Substitutions in an antibody Fv modelled against a 4Fe-4S ferredoxin-type protein

The target was a 4Fe-4S ferredoxin-type domain-containing protein from unclassified Anaerolineae, or possibly one domain of it.

Target sequence: MVVLKGMSAMIQNSKTQIQAVPWVNVALCQACDKCLARSICRSKALVQLDREEPPFVDGSRCYGCDLCIPACPFGAIGLNQ

Starting Fv, with the heavy and light chains each numbered sequentially: VH: EVQLVESGGGLVQPGGSLRLSCAASEFTSYNPVMSWVRQAPGKGLEWVSVIYSGDYTNYADSVKGRFTISRDNSKNTLYLQMNSLRAEDTGVYYCARIETIDKFYWGQGTLVTVSS VL: DIQMTQSPSSLSASVGDRVTITCQASQDIYGLFNWYQQKPGKAPKLLIFDTDSLQTGVPSRFSASGSGTDFTFTISSLQPEDIATYYCHQFDGYVLTFGQGTRLEIK

A model of the two together, with the target as the first chain:
């Protein structure tokens, strides 16, 4: 199994949890009705309140696996900078 | 509608190499999740490899270290470099393109035969 | 790694019969769970996505349900054109996994 680059390093901090959460760039997001990134989010942290609106990340649910970042074909999901 | 066409299959001896291509019928300005899936004669579907947006990749254990997935977005083309081929790699290789949970596109497949 | 086992591996049924295929995963499925139809010499065709959602253009006689480790696919009234091999499939963000397939034939 190939681990996605960056994901293991963020999860494996033994002294503190990594607190960076993904962020949705609304300018790039296409507000897909059937979003792949939302579908694979295990903790349900990627929340879409209304159909056709961009989702946002609920930081209280997100545990930082970052799988949603490479799943968006538009590059709309990334780490906050 | 996106159409995918695989090519590059053929007959190769064990230990040999082959490079598969999958061309998309239309240009896109984005990088969908793409995958290779194979099917040995008379057998079921077996996932081989996936490439994500940002060019992260993953492989089935049976091909790790021997196969490399890549793509060239300027040509709308997905590749699978297959090295150290074995008889058990024989099968039809499909490319698949995943855009949303309901938009899965498949090519028609290209046959790879690994035998002496 | 997730392994998925379909039951039965093959079956014969008559036109009009209700057909049920099951898929059991080795661990809970949290990602995307789909059902595919594959006719001889053709690529797989997506029938049902996200556990129970019918793909555009797929007849309403097809349905599916499930959660956790247990998933079910049903054809309510078998038609001659439904002869195919059916696969369950999951994508968890790391790997894609297929069941071994169920071959369906008409008696």
């Amino acid at each position: 199994m190939v681990v996605l680059k960056g994901m293991s390093a963020m999860i494996q901090n033994s002294k503190t949890q990594i607190q960076a959460v993904p962020w949705v760039n609304v300018a790039l997001c296409q507000a897909c009705d059937k979003c792949l990134a939302r579908s694979i989010c295990r903790s349900k942290a990627l929340v879409q309140l209304d159909r056709e609106e961009p989702p946002f990340v609920d930081g209280s649910r997100c545990y930082g696996c970052d799988l949603c970042i490479p799943a968006c074909p538009f590059g709309a999901i990334g780490l906050n900078q | 509608e996106v159409q995918l066409v695989e090519s590059g299959g053929g007959l190769v001896q064990p230990g040999g190499s082959l490079r598969l291509s999958c061309a998309a019928s239309e240009f896109t300005s984005y990088n969908p999740v793409m995958s290779w899936v194979r099917q040995a004669p008379g057998k079921g579907l077996e996932w081989v490899s996936v490439i994500y947006s940002g060019d992260y990749t993953n492989y089935a254990d049976s091909v790790k270290g021997r196969f490399t997935i890549s793509r060239d977005n300027s040509k709308n083309t997905l590749y699978l470099q297959m090295n150290s081929l074995r008889a058990e790699d024989t099968g039809v290789y499909y490319c698949a393109r995943i855009e949303t949970i309901d938009k899965f596109y498949w090519g028609q497949g290209t046959l790879v035969t690994v035998s002496s | 790694d997730i392994q998925m086992t379909q039951s039965p591996s093959s079956l014969s049924a008559s036109v009009g019969d209700r057909v049920t295929i099951t898929c059991q995963a080795s661990q809970d499925i949290y990602g995307l769970f789909n059902w595919y139809q594959q006719k001889p010499g053709k690529a797989p065709k997506l029938l049902i996505f996200d556990t129970d959602s019918l793909q555009t253009g797929v007849p309403s006689r097809f349905s599916a349900s499930g959660s956790g480790t247990d998933f079910t696919f049903t054809i309510s009234s078998l038609q001659p054109e439904d002869i195919a091999t059916y696969y369950c499939h999951q994508f968890d963000g790391y790997v894609l996994t297929f069941g071994q397939g169920t071959r369906l034939e008409i008696k």

All structures and binding effects described here were predicted by a model, and none is an experimental result.

The first mutant changed heavy Ser53 to Trp and heavy Ile101 to Trp, and it scored far below the starting design. Ser53 had hydrogen-bonded to the backbone of target Pro70 and Cys72, while Ile101 had made a backbone hydrogen bond with target Lys34 and rested against Lys34 and Leu36. The mutant could not be placed reliably on the target. One or both indoles may have been too bulky for such close backbone contacts.

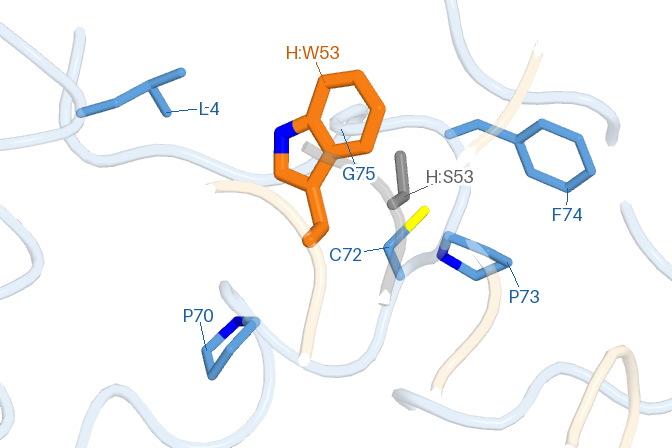
Heavy Ser53 to Trp near target Pro70, Pro73 and Phe74, with the old side chain gray, the new one orange and target residues blue. Throughout, dashed lines are the polar contacts of just the one model drawn; the discussion ignores those that don't recur across predictions.

With light Asp50 changed to Arg, predicted affinity fell sharply from that of the starting design. Asp50 had held no steady contact with the target, and the mutant gave no dependable binding geometry, so the contacts did not explain the loss. The longer side chain or reversed charge may have disturbed the edge of the interface.

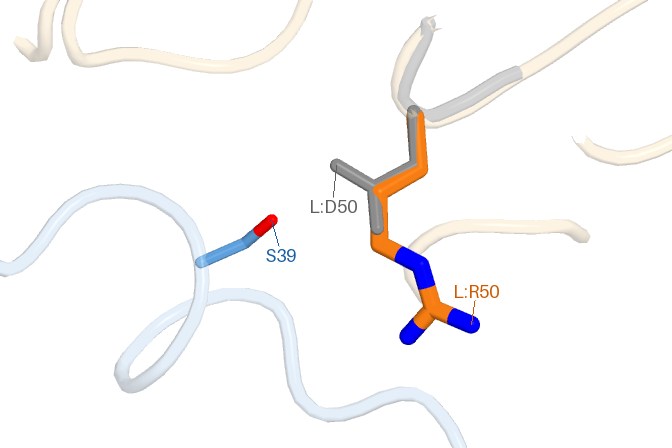
Light Asp50 to Arg beside target Ser39, with the mutant laid onto the earlier design's pose.

Light Tyr30 to Phe scored about level with the starting design and was not kept. Either ring lay against target Arg42, which suggested that the hydroxyl added little to this contact.

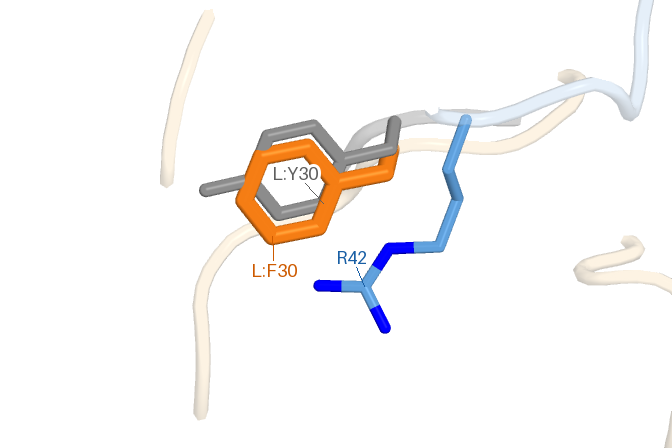
Light Tyr30 to Phe beside target Arg42.

Heavy Asn31 to Val together with light Gly93 to Ser was disfavored by the calculation. Val31 preserved the backbone hydrogen bond to target Pro73. Gly93 had only grazed target Ile40 and Leu67, whereas serine hydrogen-bonded to target Arg42 and leaned on Leu67. Light Asp92 gained a salt bridge to Arg42, and light Tyr94 gained a hydrogen bond to the Leu67 backbone and contact with target Pro70. However, heavy Ser53 lost its bond to target Cys72. The added polar contacts may not have repaid the cost of shedding water.

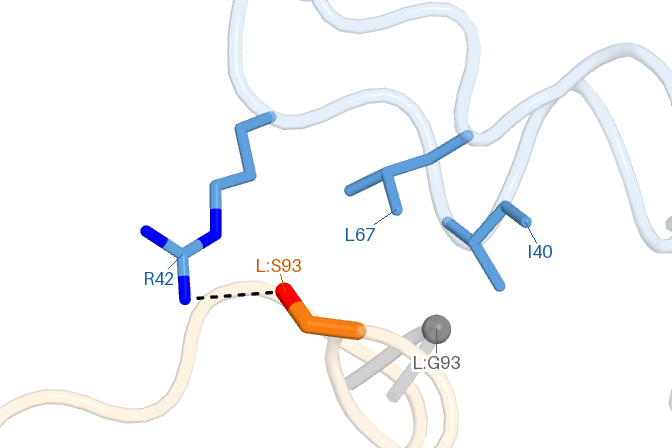
Light Gly93 to Ser with target Ile40, Arg42 and Leu67.

Heavy Asn31 to Ala and heavy Ser53 to Tyr raised predicted affinity, and this mutant became the current lead. Both positions retained their backbone-to-backbone hydrogen bonds, to target Pro73 and Pro70 respectively. Tyr53 gave up the serine's bond to target Cys72 but spread across Pro70, Pro73, Phe74 and Gly75. That largely nonpolar stretch of the target plausibly suited a broad ring better than a small polar group.

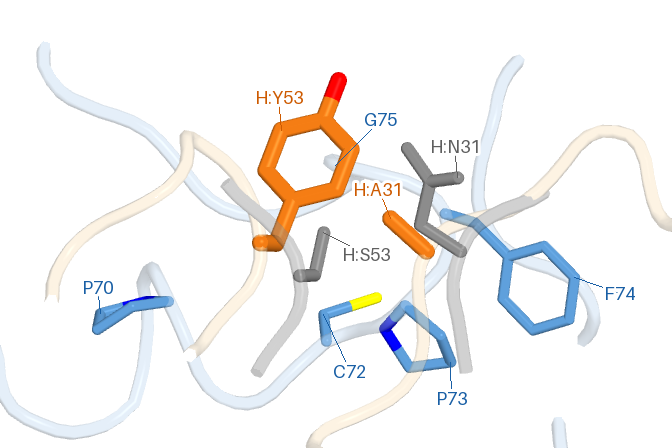
Heavy Ser53 to Tyr and heavy Asn31 to Ala with target Pro70 and Cys72 through Gly75.

On that background, heavy Val33 to Tyr, heavy Asn58 to Ser and light Gly31 to Leu scored far below the current lead. Val33 had sat at the margin of target Leu36, Pro70 and Ala71, Gly31 had brushed target Ser39 and Ile40, and Asn58 had made no lasting contact. No reliable complex emerged. Enlarging residues already near the target could have crowded the interface, though no single substitution could be blamed.

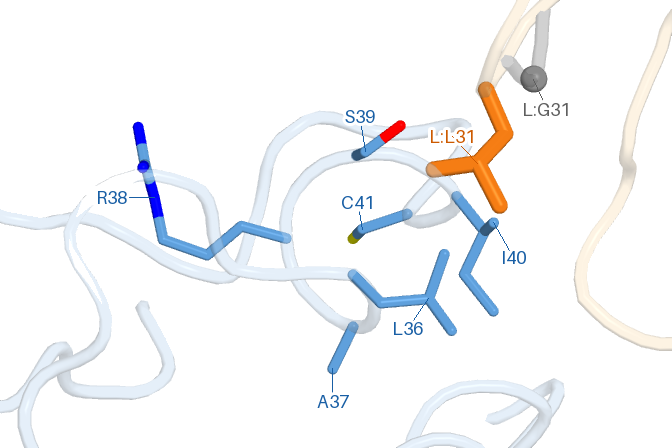
Light Gly31 to Leu near target Leu36 through Cys41, with the mutant laid onto the earlier design's pose.

Returning heavy Tyr53 to Ser lowered predicted affinity. Serine kept the backbone hydrogen bond and packing with target Pro70 but no longer reached Pro73, Phe74 or Gly75. Because heavy Ala31 stayed in place, this mutant isolated the value of the tyrosine, which probably lay in its wider coverage of the target loop.

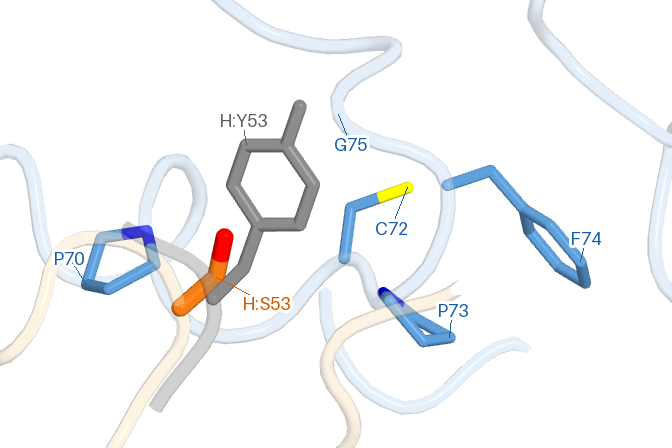
Heavy Tyr53 to Ser with target Pro70 and Cys72 through Gly75.

The calculation strongly disfavored the combination of heavy Ile101 to Leu, light Phe91 to Ser and light Tyr94 to Asp. Leu101 kept the isoleucine's contacts and added target Ser39. Ser91, however, lost the ring's packing against target Leu36 and Ile40, and Asp94 only skimmed target Met7 and Ser8, where tyrosine had covered those residues, Ile11 and Leu67. The lost aromatic surface probably outweighed a new salt bridge from heavy Asp102 to target Lys34 and new packing of light Leu32 against target Leu36.

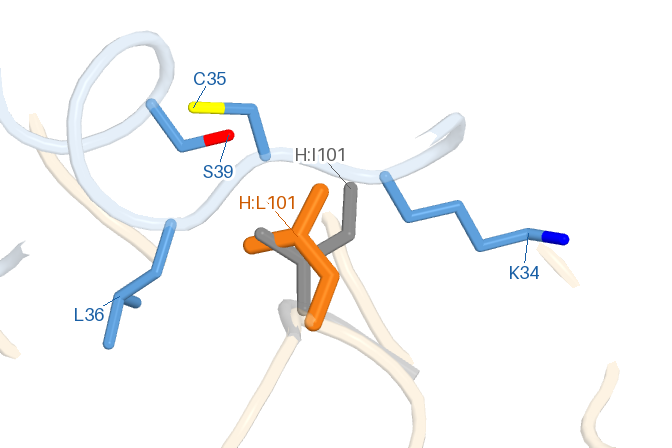
Heavy Ile101 to Leu with target Lys34, Cys35, Leu36 and Ser39.

Heavy Ala31 to Tyr paired with heavy Tyr53 to Ser scored below the current lead. Tyr31 lost the backbone hydrogen bond to target Pro73 and made only glancing contact there, while Ser53 again engaged only target Pro70. A ring at heavy position 31 thus did not stand in for the one removed from position 53.

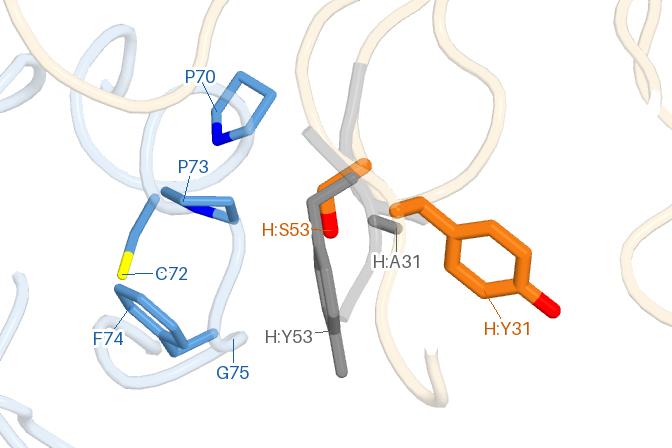
Heavy Tyr53 to Ser and heavy Ala31 to Tyr with target Pro70 and Cys72 through Gly75.

When heavy Ala31 to Asn, Tyr53 to Ser and Asp55 to Gly were combined, predicted affinity fell steeply. Ala31 and Tyr53 had held the target loop around Pro70 and Pro73, but the mutant had no trustworthy placement. It amounted to the starting design plus Gly55, which cast suspicion on the glycine. Since Asp55 had no steady target contact, any effect was probably indirect, perhaps a loosening of CDR-H2.

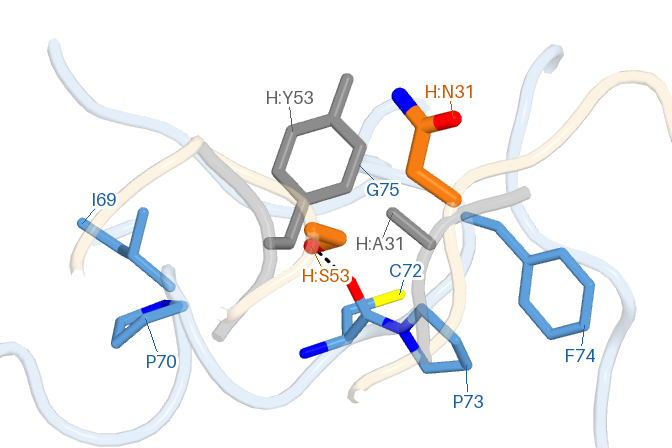
Heavy Tyr53 to Ser and heavy Ala31 to Asn with target Ile69, Pro70 and Cys72 through Gly75.

A mutant carrying light Gly31 to Arg, Asp50 to Thr and Gly93 to Asp scored below the current lead. Arg31 turned a faint contact with target Ser39 into packing, Thr50 lost touch with that serine, and Asp93 remained peripheral. Contacts appeared elsewhere, including a hydrogen bond from light Tyr30 to the target Cys41 backbone. Yet heavy Ile98 came away from target Leu36 and light Phe91 from target Ile40, suggesting that the Fv had shifted at the expense of its hydrophobic packing.

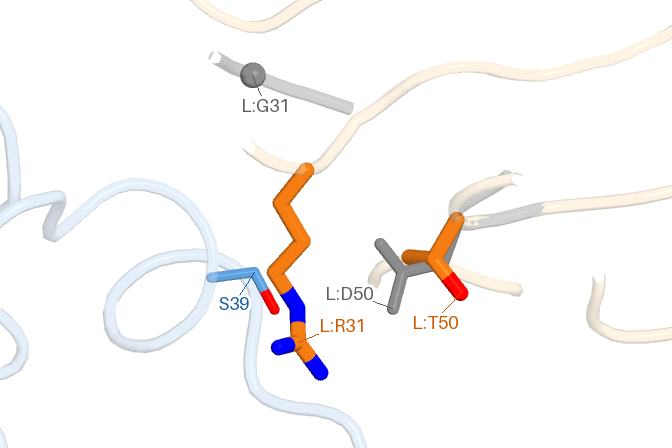
Light Gly31 to Arg and light Asp50 to Thr beside target Ser39, with the old binder laid onto the new pose.

Heavy Ile101 to Gln was favored by the calculation and joined heavy Ala31 and Tyr53 in the current lead. Glutamine retained the backbone hydrogen bond and packing with target Lys34. It traded target Leu36 for Cys35 and Ser39 and added a hydrogen bond to the Cys35 backbone. Heavy Val33 also settled against target Ala71, and light Leu32 against target Ser39. A slender side chain ending in an amide seemed able to satisfy a backbone group that isoleucine could not.

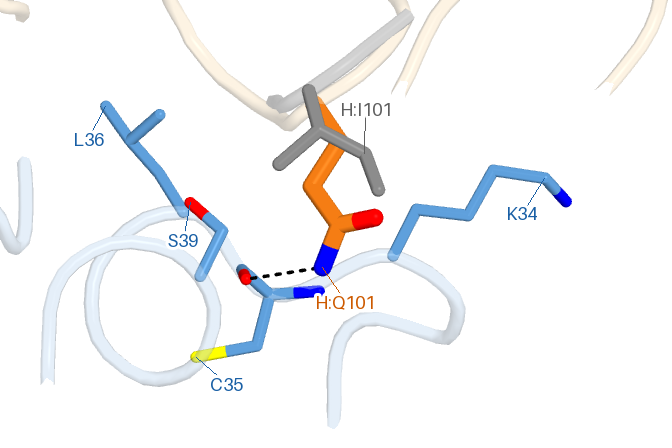
Heavy Ile101 to Gln with target Lys34, Cys35, Leu36 and Ser39.

Heavy Thr100 to Asp with light Gly93 to Ala brought a large fall in predicted affinity. Thr100 had rested on target Cys32 and Lys34, whereas aspartate kept only Lys34. Ala93 made firmer contact with target Leu67 and heavy Asp102 formed a salt bridge to target Lys34, but heavy Val33 left target Ala71. Losing Cys32 or partly burying a carboxylate may have been costly, although the alanine could not be ruled out.

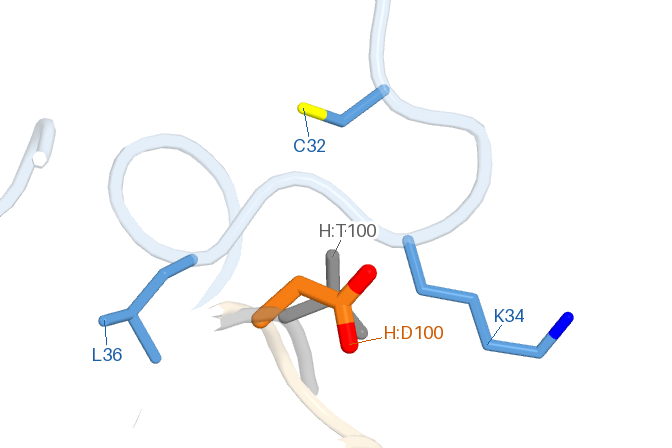
Heavy Thr100 to Asp with target Cys32, Lys34 and Leu36.

Light Tyr30 to Phe, Gly31 to Tyr and Phe91 to Ile together scored far below the current lead. Phe30 stayed on target Arg42, and Tyr31 reached target Ile40 and Arg42, but Ile91 lost the packing against target Leu36 and Ile40. Extra contact around target Pro70 did not compensate. As Phe30 alone had been neutral earlier, the likelier causes were the added bulk at light position 31 and the shorter, branched side chain at light position 91.

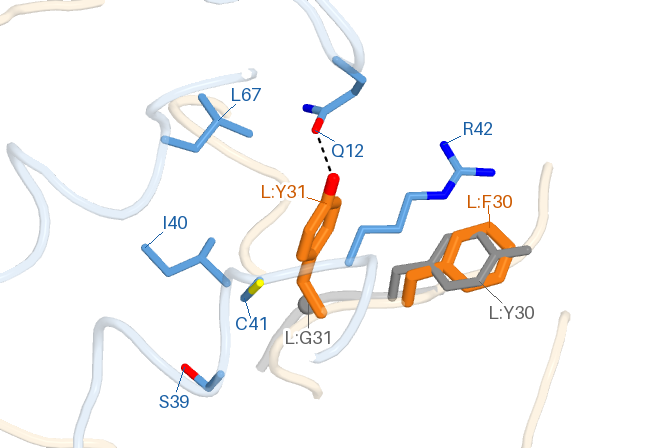
Light Gly31 to Tyr and light Tyr30 to Phe near target Ser39, Ile40 and Arg42.

Heavy Tyr30 to Ser, heavy Gln101 to Tyr and light Asp92 to Met were strongly disfavored as a set, and the calculation left the binding geometry uncertain. The substitutions removed the ring lying on target Pro73 and Phe74 and the glutamine bonded to target Cys35, while Asp92 had been marginal. This second poor result with an aromatic at heavy position 101 hinted at limited room, but neither mutant isolated that position.

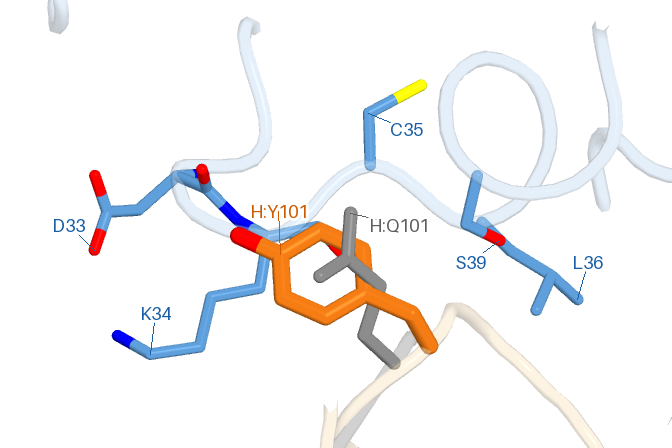
Heavy Gln101 to Tyr near target Asp33 through Leu36 and Ser39, with the mutant laid onto the earlier design's pose.

Changing heavy Tyr52 to Trp and heavy Asp102 to Trp sent predicted affinity far below that of the current lead. Tyr52 had lain against target Pro70 and Asp102 against target Lys34. The new contacts could not be modelled with confidence. Excess bulk, or the removal of a negative charge beside the lysine, might have been responsible.

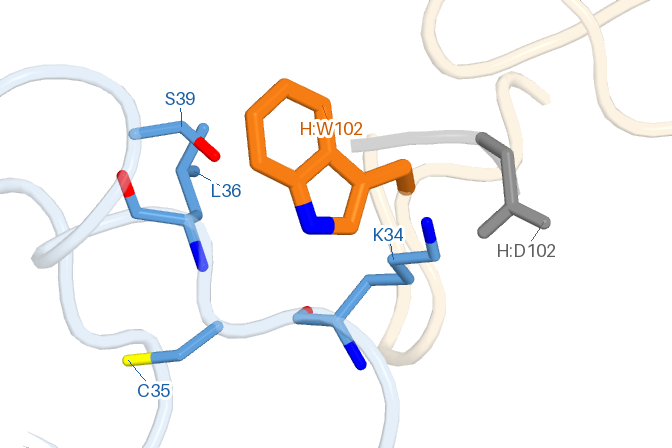
Heavy Asp102 to Trp with target Lys34, Cys35, Leu36 and Ser39.

Light Ser53 to Asn left predicted affinity essentially unchanged and was not carried forward. Neither residue engaged the target steadily. Heavy Tyr56 picked up contact with target Pro70, with no evident benefit.

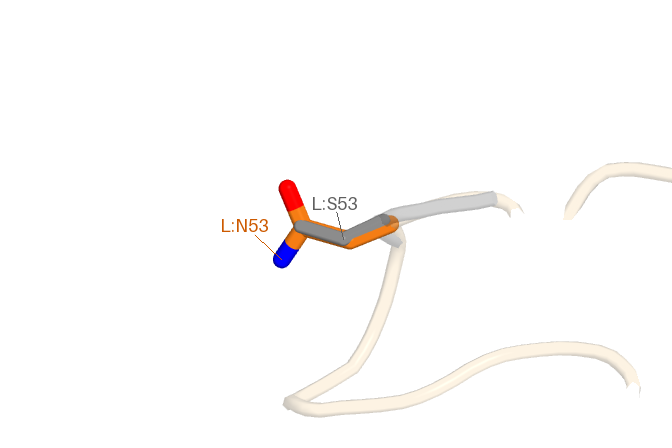
Light Ser53 to Asn, with no target residue close enough to be drawn.

Heavy Tyr52 to Met, heavy Asn58 to Tyr and light Tyr94 to Gln scored above the current lead, and all were kept. Met52 extended the tyrosine's packing from target Pro70 to Ala71 as well, Gln94 maintained contact with target Leu67, and Tyr58, like the asparagine, had no steady contact. Heavy Tyr56 met Pro70, while heavy Val33 withdrew from Ala71. Flexible methionine may have followed this helical surface more closely than a ring, but the gain could not be assigned to one substitution.

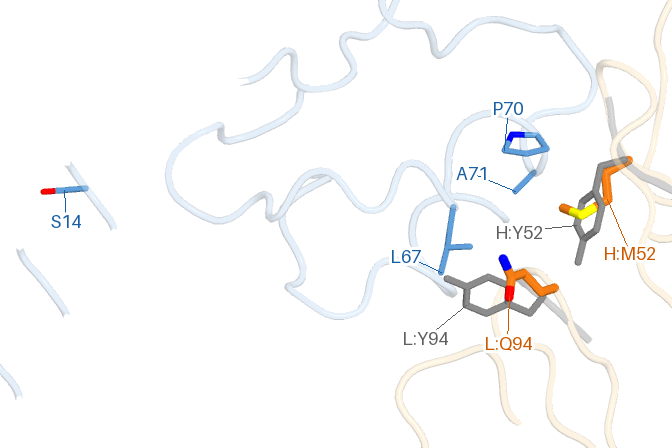
Heavy Tyr52 to Met and light Tyr94 to Gln with target Ser14, Leu67, Pro70 and Ala71.

That mutant was the best design overall, with a confidently modelled interface and predicted affinity far above the start. It differed from the start by heavy Ala31, Met52, Tyr53, Tyr58 and Gln101 and light Gln94.

Final sequences: VH: EVQLVESGGGLVQPGGSLRLSCAASEFTSYAPVMSWVRQAPGKGLEWVSVIMYGDYTYYADSVKGRFTISRDNSKNTLYLQMNSLRAEDTGVYYCARIETQDKFYWGQGTLVTVSS VL: DIQMTQSPSSLSASVGDRVTITCQASQDIYGLFNWYQQKPGKAPKLLIFDTDSLQTGVPSRFSASGSGTDFTFTISSLQPEDIATYYCHQFDGQVLTFGQGTRLEIK

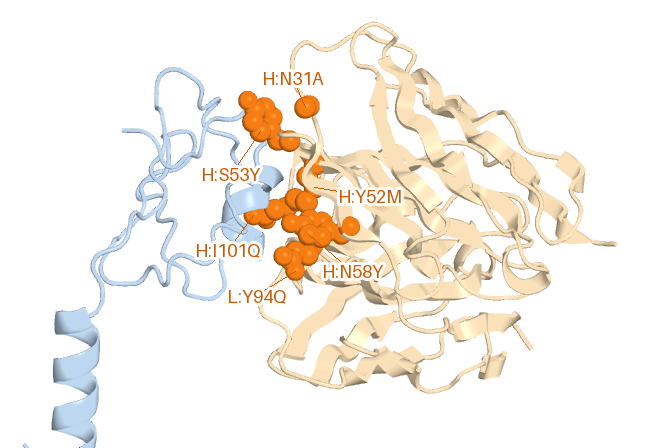
The whole final complex, with the target pale blue, the binder pale orange and side chains that differ from the start as orange spheres.

The predictions favored a binder that hydrogen-bonded to the target backbone and covered the nonpolar surface beside it. Along target Pro70 to Gly75, this meant backbone bonds from heavy positions 31 and 53 and an aromatic side chain at 53, supported by heavy Tyr30, Met52 and Tyr56. Around target Lys34 and Cys35, it meant a slim hydrogen-bonding side chain at heavy position 101, with heavy Thr100, heavy Asp102 and light Phe49 also against the lysine. Heavy Tyr53 and Gln101 were the best-supported choices, since single substitutions isolated both.

Target Leu36 and Ile40 appeared to need hydrophobic cover, supplied by light Phe91 and, at Leu36, heavy Ile98. Both mutants replacing Phe91 scored far lower, though each carried other changes. Light position 30 accepted Tyr or Phe against target Arg42, and light position 94 reached target Leu67 with Tyr or Gln but not with Asp.

The calculation disfavored Arg at light position 50 on its own. On the weaker evidence of combined substitutions, it also disfavored Trp at heavy positions 52, 53 and 102, aromatics at heavy 101, Asp at heavy 100, Gly at heavy 55, and every tested replacement of light Gly31 or Gly93. New salt bridges did not rescue any mutant in which they appeared, and the predictions instead favored close-fitting side chains that left the backbone-to-backbone hydrogen bonds intact.